An arginine on one strand of the target, a Nudix hydrolase domain-containing protein from unclassified Phycisphaerae, brought a positive charge to the binding site. The site also took in a loop rich in proline, serine and threonine, a second loop bearing a leucine, and part of a helix.

Target sequence: MQTPVREGVVIVVVRDSRFLVIRRAAGILAGGAWCFVGGAIESGESQPAAAAREFHEEIGGRIRPIRKVWESCPSPTLKLHWWLAELNGEALRANPAEVAEFRWCTADEIERLEGLLPGNREFLTLLAQGELTL

The starting design, a 67-residue minibinder, was: NEAKEHFKEVDKELEETILNNYKISAKKLKKFFEEKKKKAKELGVLEEFLNRAIDFDFIYKEVKKRE

Co-folded model of the target and the binder:
């Protein structure tokens, strides 16, 4: 295999036992689906820097990355690094080019969302089973 | 086994796009995604296919940037 593996981050923000999730904008691929905030790591960028940058770009707030909690591989050419992060109290503003809306949901509420991307379902399953800790 | 060949086709196209420096029109890539999504639904593997949606999105953004 000579294809480079690309890397991204997924940002897990928890507040009052609720996770921050977004619905993808209609104009991007898989528009209308629900997922955690995330995006590509840029050349020379650390994982926590990518997490903070992507979060701000998509929904306008600032986060403090805390630690990596999981890795997933959605395809043979993509690895995602999942980071727990804390929101610093700023108002959120969805970037309409990427995010149609955001929502604070319990794990049960997320499991019932229509169109939840499957890596996010796997994360919640592992968390409920105690295979992941936050 | 039909599903395995489907994912092979999907992964090959993504790989070729990366190796060819994202030289494909964004419109063609989006159409490819939608066609393969529909086929995955017919094959009963839509959920597994949607794991590829993030990968497609990363590639799509790079293709659009270079257009």
């Amino acid at each position: 295999m000579q294809t480079p593996v690309r890397e991204g981050v997924v940002i897990v923000v928890v507040r009052d036992s609720r996770f921050l999730v977004i619905r993808r904008a209609a104009g991007i691929l898989a528009g209308g689906a629900w997922c955690f905030v995330g995006g590509a790591i840029e050349s020379g960028e650390s994982q926590p820097a990518a997490a903070a940058r992507e979060f701000h770009e998509e929904i306008g707030g600032r986060i403090r990355p805390i630690r990596k909690v999981w890795e997933s591989c959605p395809s043979p050419t993509l690895k995602l690094h999942w980071w727990l992060a804390e929101l610093n109290g700023e108002a959120l503003r969805a970037n309409p080019a990427e995010v149609a809306e955001f929502r604070w949901c319990t794990a049960d509420e997320i499991e019932r969302l229509e169109g939840l991307l499957p890596g996010n379902r796997e994360f919640l399953t592992l968390l409920a089973q105690g295979e992941l800790t936050l | 086994n039909e599903a395995k060949e489907h994912f092979k086709e999907v992964d090959k196209e993504l790989e070729e796009t990366i190796l060819n420096n994202y030289k494909i029109s964004a419109k063609k890539l989006k159409k490819f995604f939608e066609e393969k999504k529909k086929k995955a639904k017919e094959l009963g593997v839509l959920e597994e296919f949607l794991n590829r949606a993030i990968d497609f999105d990363f590639i799509y953004k790079e293709v659009k940037k270079r257009e």

All structures and binding changes here were computed, and none was measured in the lab. The binder's third helix made most of the starting contacts, including a salt bridge from its D55 to that arginine, the target's R6. Each trial made substitutions in the best design so far, called the parent sequence.

## Trial 1: F56L and F58S

With F56L and F58S, predicted affinity fell. In the binder's third helix, F58 had rested against the target's G8, G39, A40, L78 and L80, while F56 only grazed the target's L29. The variant could not be placed reliably. Small, polar serine may have left the nonpolar patch uncovered, but the substitutions were not tested separately.

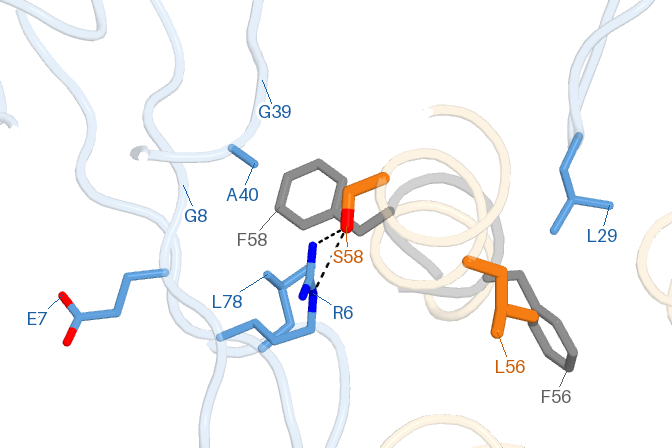
F58S and F56L near the target's L29, G39, A40 and L78, with old side chains gray, new ones orange and target residues blue. In every panel, a dashed line is a polar contact in that particular model; the text goes by what most predictions agree on, which may be fewer bonds.

## Trial 2: E15I and F56I

E15I with F56I came out far behind in the prediction. E15, in the binder's first helix, had hydrogen-bonded to the target's T3, which an isoleucine side chain cannot do. Position 56 lost its aromatic ring beside the target's L29. No dependable binding mode emerged, and either change could have been responsible.

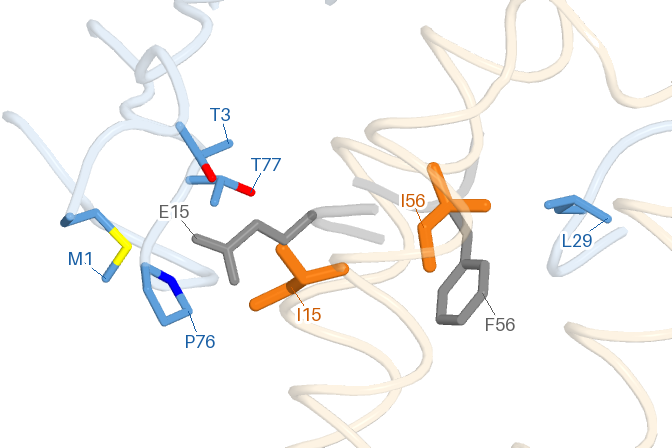
E15I and F56I laid onto the parent's pose, near the target's T3, L29 and P76.

## Trial 3: E47L

E47L was predicted to be strongly deleterious. E47, in the binder's third helix, had lain against the target's P118 and formed a salt bridge with its R121. The variant's position on the target was uncertain. Leucine offers no charge or hydrogen bond to an arginine, which suggested that this spot favored a polar side chain.

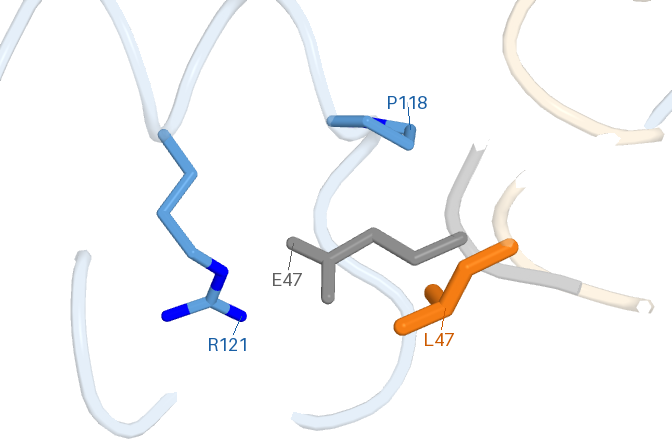
E47L beside the target's P118 and R121.

## Trial 4: Y60W

Y60W was predicted to be neutral. Tyrosine at this third-helix position had touched the target's L29, and the larger tryptophan reached I28 as well. The binder's F33 also picked up the target's A30. The extra nonpolar contact brought no clear benefit, so the parent sequence was kept.

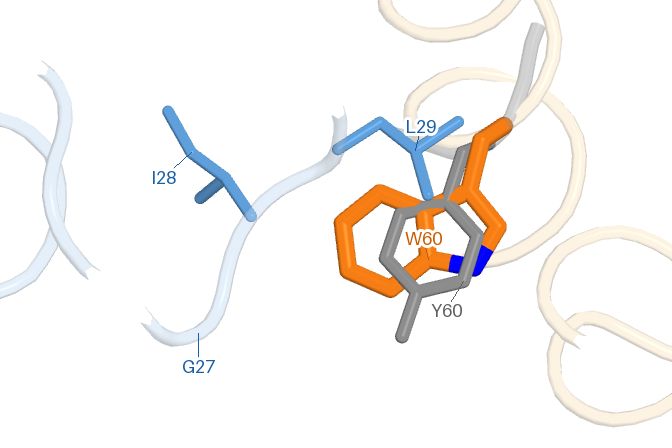
Y60W beside the target's G27, I28 and L29.

## Trial 5: E15Y and Y60R

The combination of E15Y and Y60R underperformed in silico. It removed the binder glutamate bonded to the target's T3 and put a positive charge where a ring had covered the target's L29. Both were plausible liabilities, but the modelled complex was too uncertain to show new contacts.

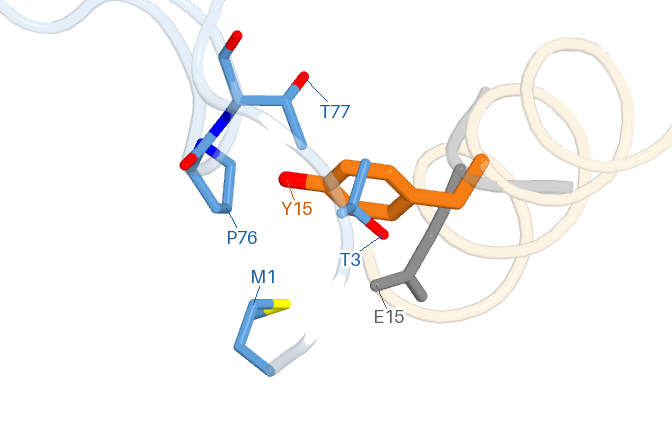
E15Y laid onto the parent's pose, near the target's T3, P76 and T77.

## Trial 6: D55Y and K61I

Predicted affinity fell steeply with D55Y and K61I. The binder's D55 had paired with the target's R6 and hydrogen-bonded to its S75 and T77, while the binder's K61 had paired with the target's E98. Neither new side chain could form a salt bridge, a likely reason why no convincing complex was found, though the loss could not be divided between them.

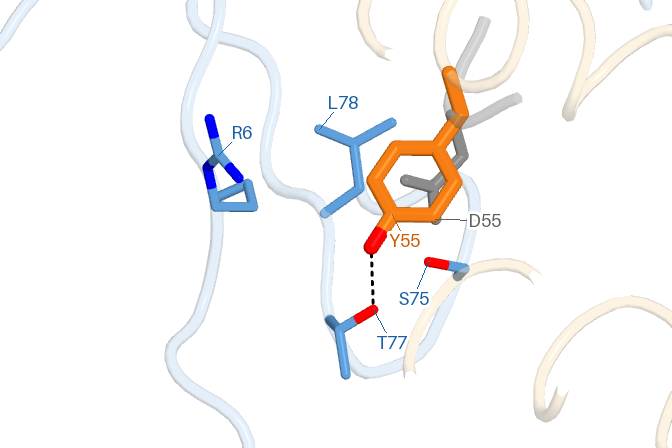
D55Y among the target's R6, S75, T77 and L78.

## Trial 7: E15Y

E15Y alone was predicted to destabilize the complex severely, and it yielded no reliable placement. A bulky ring apparently could not stand in for the binder's flexible, charged glutamate beside the target's T3. This substitution was therefore enough to account for the setback in trial 5, which left the effect of Y60R unresolved.

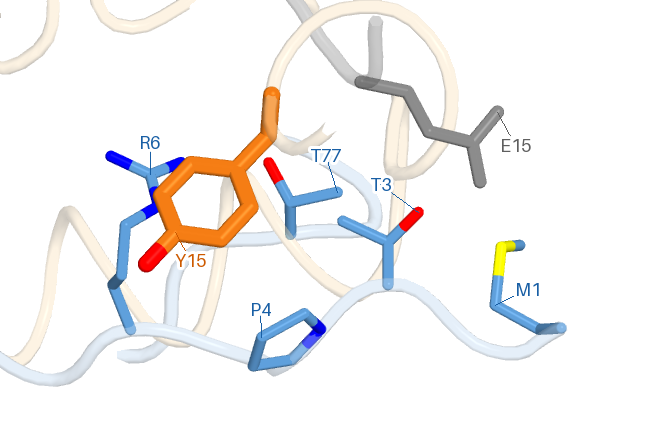
E15Y laid onto the parent's pose, near the target's T3, P4 and R6.

## Trial 8: D11N, F58M and Y60E

Together, D11N, F58M and Y60E underperformed badly in silico. The binder lost a first-helix charge next to the target's P76, traded its ring over G39 and A40 for a flexible chain, and gained a charge beside L29. Glutamate seemed a poor partner for that leucine, but the binding mode was unresolved and no single cause could be assigned.

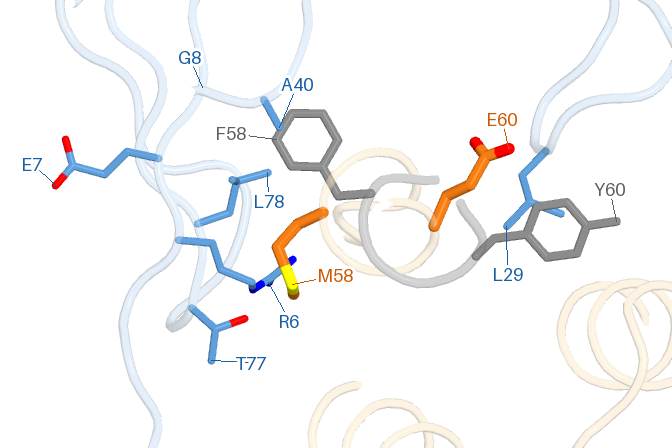
F58M and Y60E laid onto the parent's pose, near the target's L29, A40 and L78.

## Trial 9: L19K and F58L

With L19K and F58L, predicted affinity rose. K19, in the binder's first helix, touched the target's T3 as leucine had. L58 kept the target's G39, A40 and L78 but gave up G8 and L80, and the binder's I54 now reached L80. A compact, branched side chain may have fitted the patch well, although lysine could equally have supplied the gain. This variant became the parent sequence.

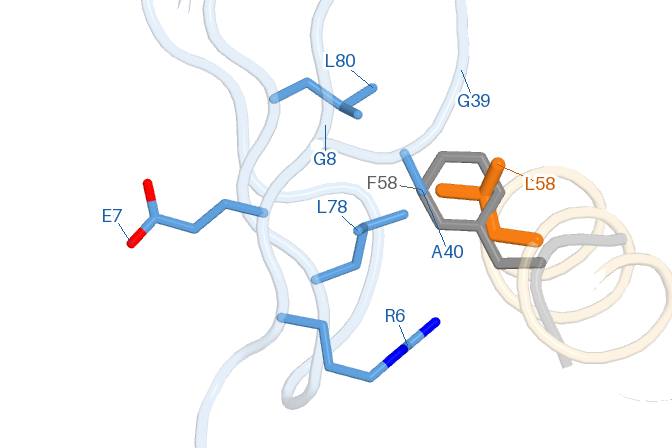
F58L against the target's G8, G39, A40, L78 and L80.

## Trial 10: E47Y

E47Y came out behind in the prediction. In this parent, the binder's E47 touched the target's P118 without a steady salt bridge. Tyrosine kept that contact, lay against the target's R121, and hydrogen-bonded to both R121 and the backbone of L116. These added contacts did not explain the decline. As with E47L, losing a negative charge near R121 may have mattered.

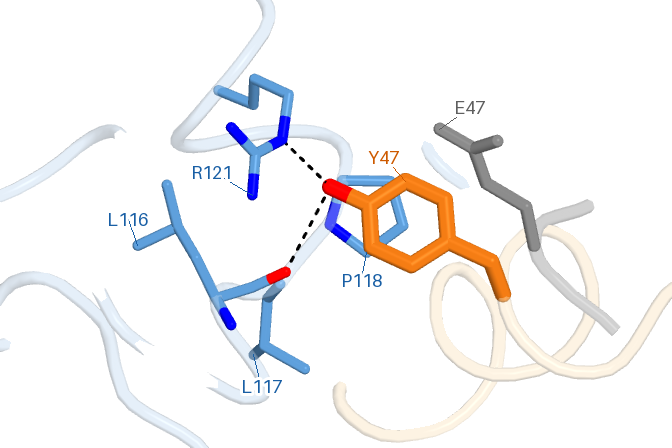
E47Y near the target's L116, P118 and R121.

## Trial 11: F33E

F33E was predicted to be highly deleterious. F33, in the binder's second helix, had leaned on the target's L29, and the variant found no well-defined position. A carboxylate probably could not replace the ring's hydrophobic contact, and it may also have disturbed the packing of the binder's own helices.

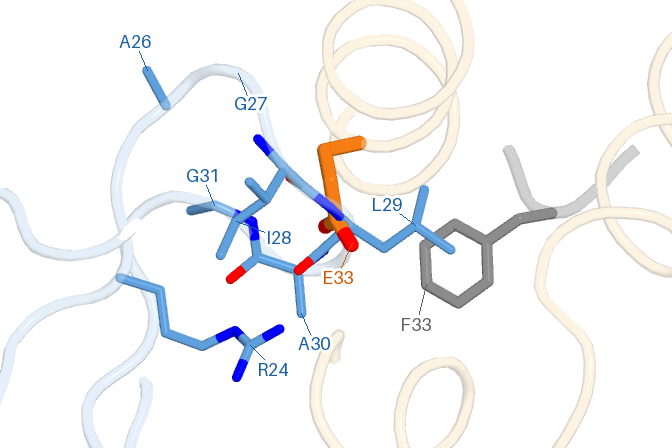
F33E laid onto the parent's pose, near the target's I28, L29 and A30.

## Trial 12: R52Y

R52Y outperformed the parent by a wide margin in silico. Arginine at this third-helix position had touched the target's S75, and tyrosine covered both S75 and P76. Aromatic rings stack well on proline, which may explain the gain, as may removing a positive charge from a binder facing several target arginines. The binder's I54 lost the target's L80, and its F56 drew back from L29. R52Y was carried into the parent sequence.

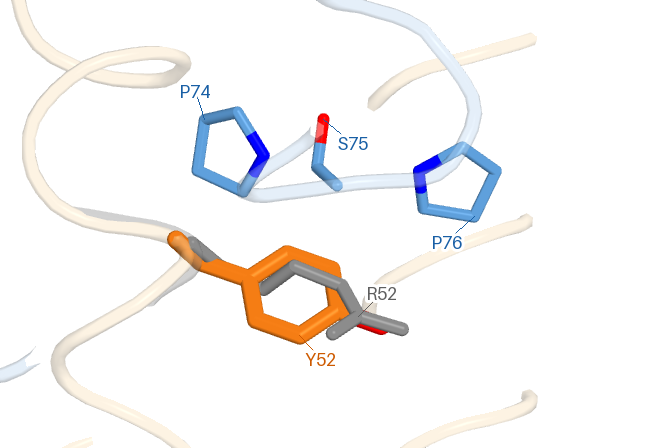
R52Y beside the target's P74, S75 and P76.

## Trial 13: I54P, D55P and L58Y

I54P, D55P and L58Y were together predicted to destabilize the complex greatly. The binder's P54 still touched the target's L117, and its Y58 added a hydrogen bond to the backbone of the target's G39. At binder position 55, however, the salt bridge to R6 and the hydrogen bonds to S75 and T77 disappeared. Consecutive prolines probably also strained the third helix, so the tyrosine could not be judged on its own.

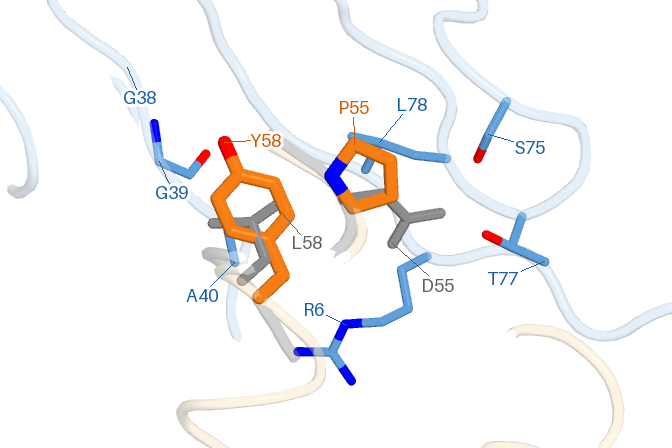
L58Y and D55P near the target's R6, G39, S75 and L78.

## Trial 14: L14S and D55S

Predicted affinity dropped sharply with L14S and D55S. The binder's S55 kept a hydrogen bond to the target's S75 but lost R6, T77 and L78. The binder's E62 paired with R6 instead, evidently without making up the deficit. L14, in the first helix, had only brushed the target, and serine there made no lasting contact. The binder's E15 and I18 also left the target's T3, so either substitution may have unsettled the interface.

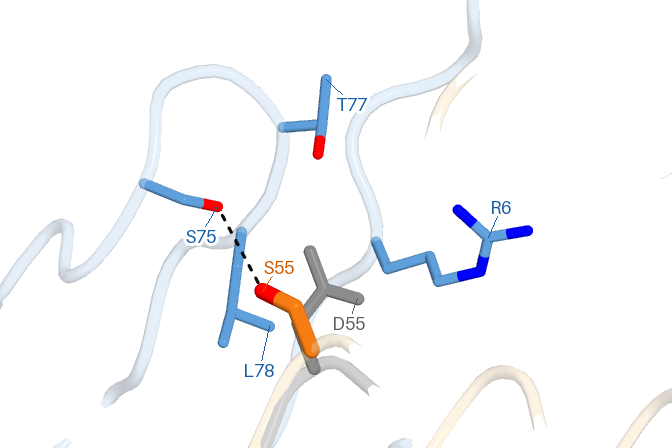
D55S among the target's R6, S75, T77 and L78.

## Trial 15: Y22E and F56Y

Y22E with F56Y finished far behind in the prediction. Y22, in a binder loop, had been at the fringe of the target's R6, and glutamate formed no steady contact despite its complementary charge. The binder's Y56 skimmed the target's L29 as phenylalanine had. Contacts with the target's T3, S75 and P118 were lost elsewhere and others appeared, but the small local changes did not explain so large a fall.

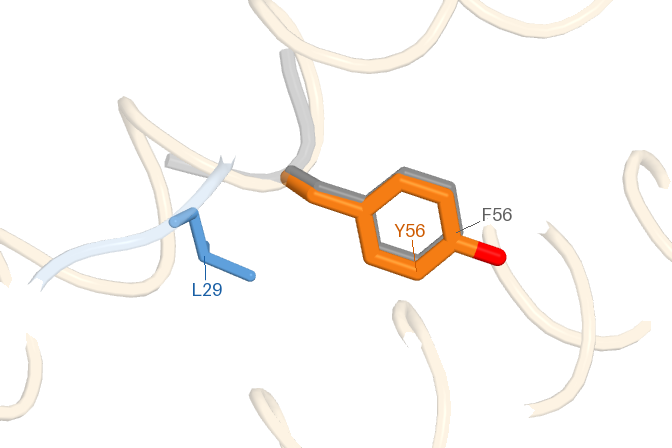
F56Y beside the target's L29.

## Trial 16: E15H and I59W

The pairing of E15H and I59W was predicted to be very deleterious. The binder's H15 left the target's T3 and only grazed T77, while W59 lay against the target's R6 as isoleucine had. The binder's I18 and K19 lost T3 too, and new polar contacts with R6 and L29 did not compensate. The first helix may have shifted, though bulk at position 59 could also have contributed.

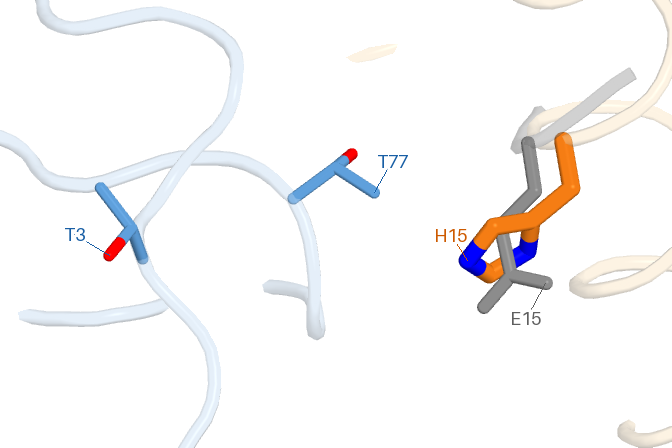
E15H near the target's T3 and T77.

## Trial 17: F33Y

F33Y left predicted affinity essentially unchanged. Tyrosine in the binder's second helix met the target's L29 just as phenylalanine had. Taken with F33E, this suggested that the position needed its nonpolar ring and could tolerate an added hydroxyl. The parent sequence stayed as it was.

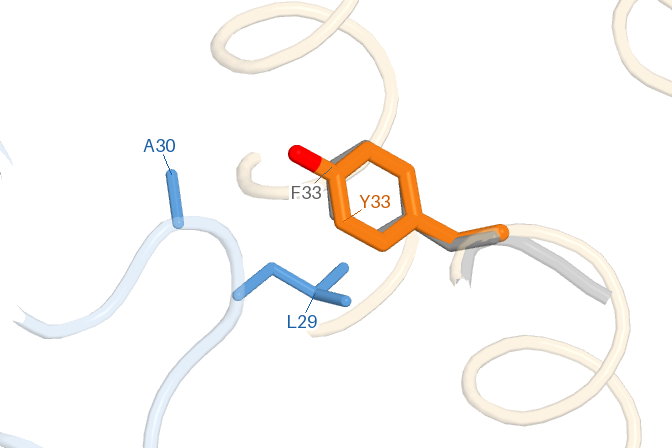
F33Y beside the target's L29 and A30.

## Trial 18: F33Y, N51S and Y60W

F33Y, N51S and Y60W were jointly predicted to stabilize the complex. In the binder's third helix, N51 had touched the target's P118, whereas the shorter serine hydrogen-bonded to the backbone of P74. The binder's Y33 kept the target's L29, W60 covered I28 and L29, and D57 gained a hydrogen bond to the L29 backbone. Both aromatic substitutions had been neutral alone, Y60W in an earlier parent, which pointed to N51S or to a combined effect. Serine was never tested by itself, and all three were kept.

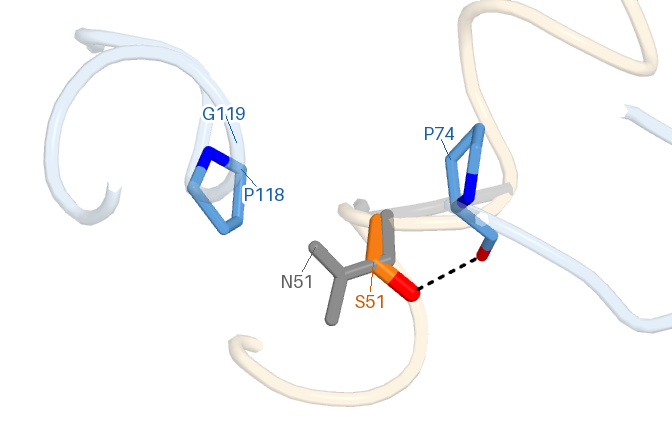
N51S near the target's P74, P118 and G119.

## What the target wanted from a binder

The best design came from trial 18 and carried L19K, F33Y, N51S, R52Y, F58L and Y60W. Its interface was modelled with confidence, and its predicted affinity was far above that of the starting design.

Final sequence: NEAKEHFKEVDKELEETIKNNYKISAKKLKKFYEEKKKKAKELGVLEEFLSYAIDFDLIWKEVKKRE

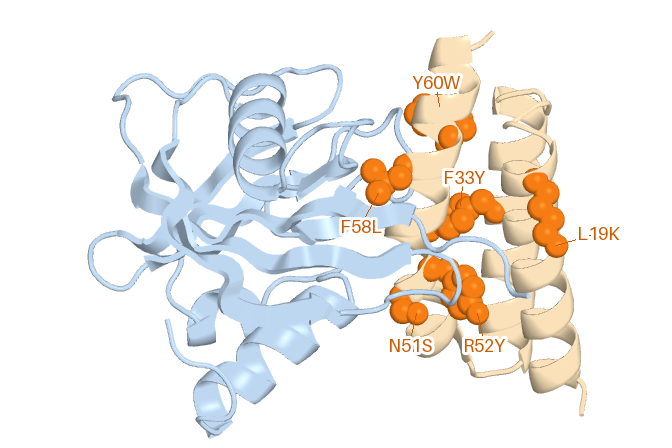
The whole final complex, with the target pale blue, the binder pale orange and side chains that differ from the start shown as orange spheres.

The predictions favored an interface carried by the binder's third helix. Aspartate at 55 joined the target's R6, S75 and T77, and every variant replacing it fell far behind, although each had other changes. Tyrosine at 52, over the target's S75 and P76, gave the clearest predicted gain from a single substitution. The best design also had a small hydroxyl side chain at 51 for the target's P74 backbone and a leucine at 58 for its G39, A40 and L78. The binder's D57 and K61 met opposite charges on the target's R24 and E98.

Around that center, the predictions favored aromatic rings at binder positions 33 and 60 to cover the target's L29. They also favored keeping glutamate at 15 and 47, even though E15 had no steady contact in the final model and E47 had lost its salt bridge. They argued against putting a charge at 33, removing the charge at 55, or placing prolines in the third helix, and every variant that replaced F56 also fell behind. Extra contacts alone, as at positions 47 and 60, did not ensure higher predicted affinity.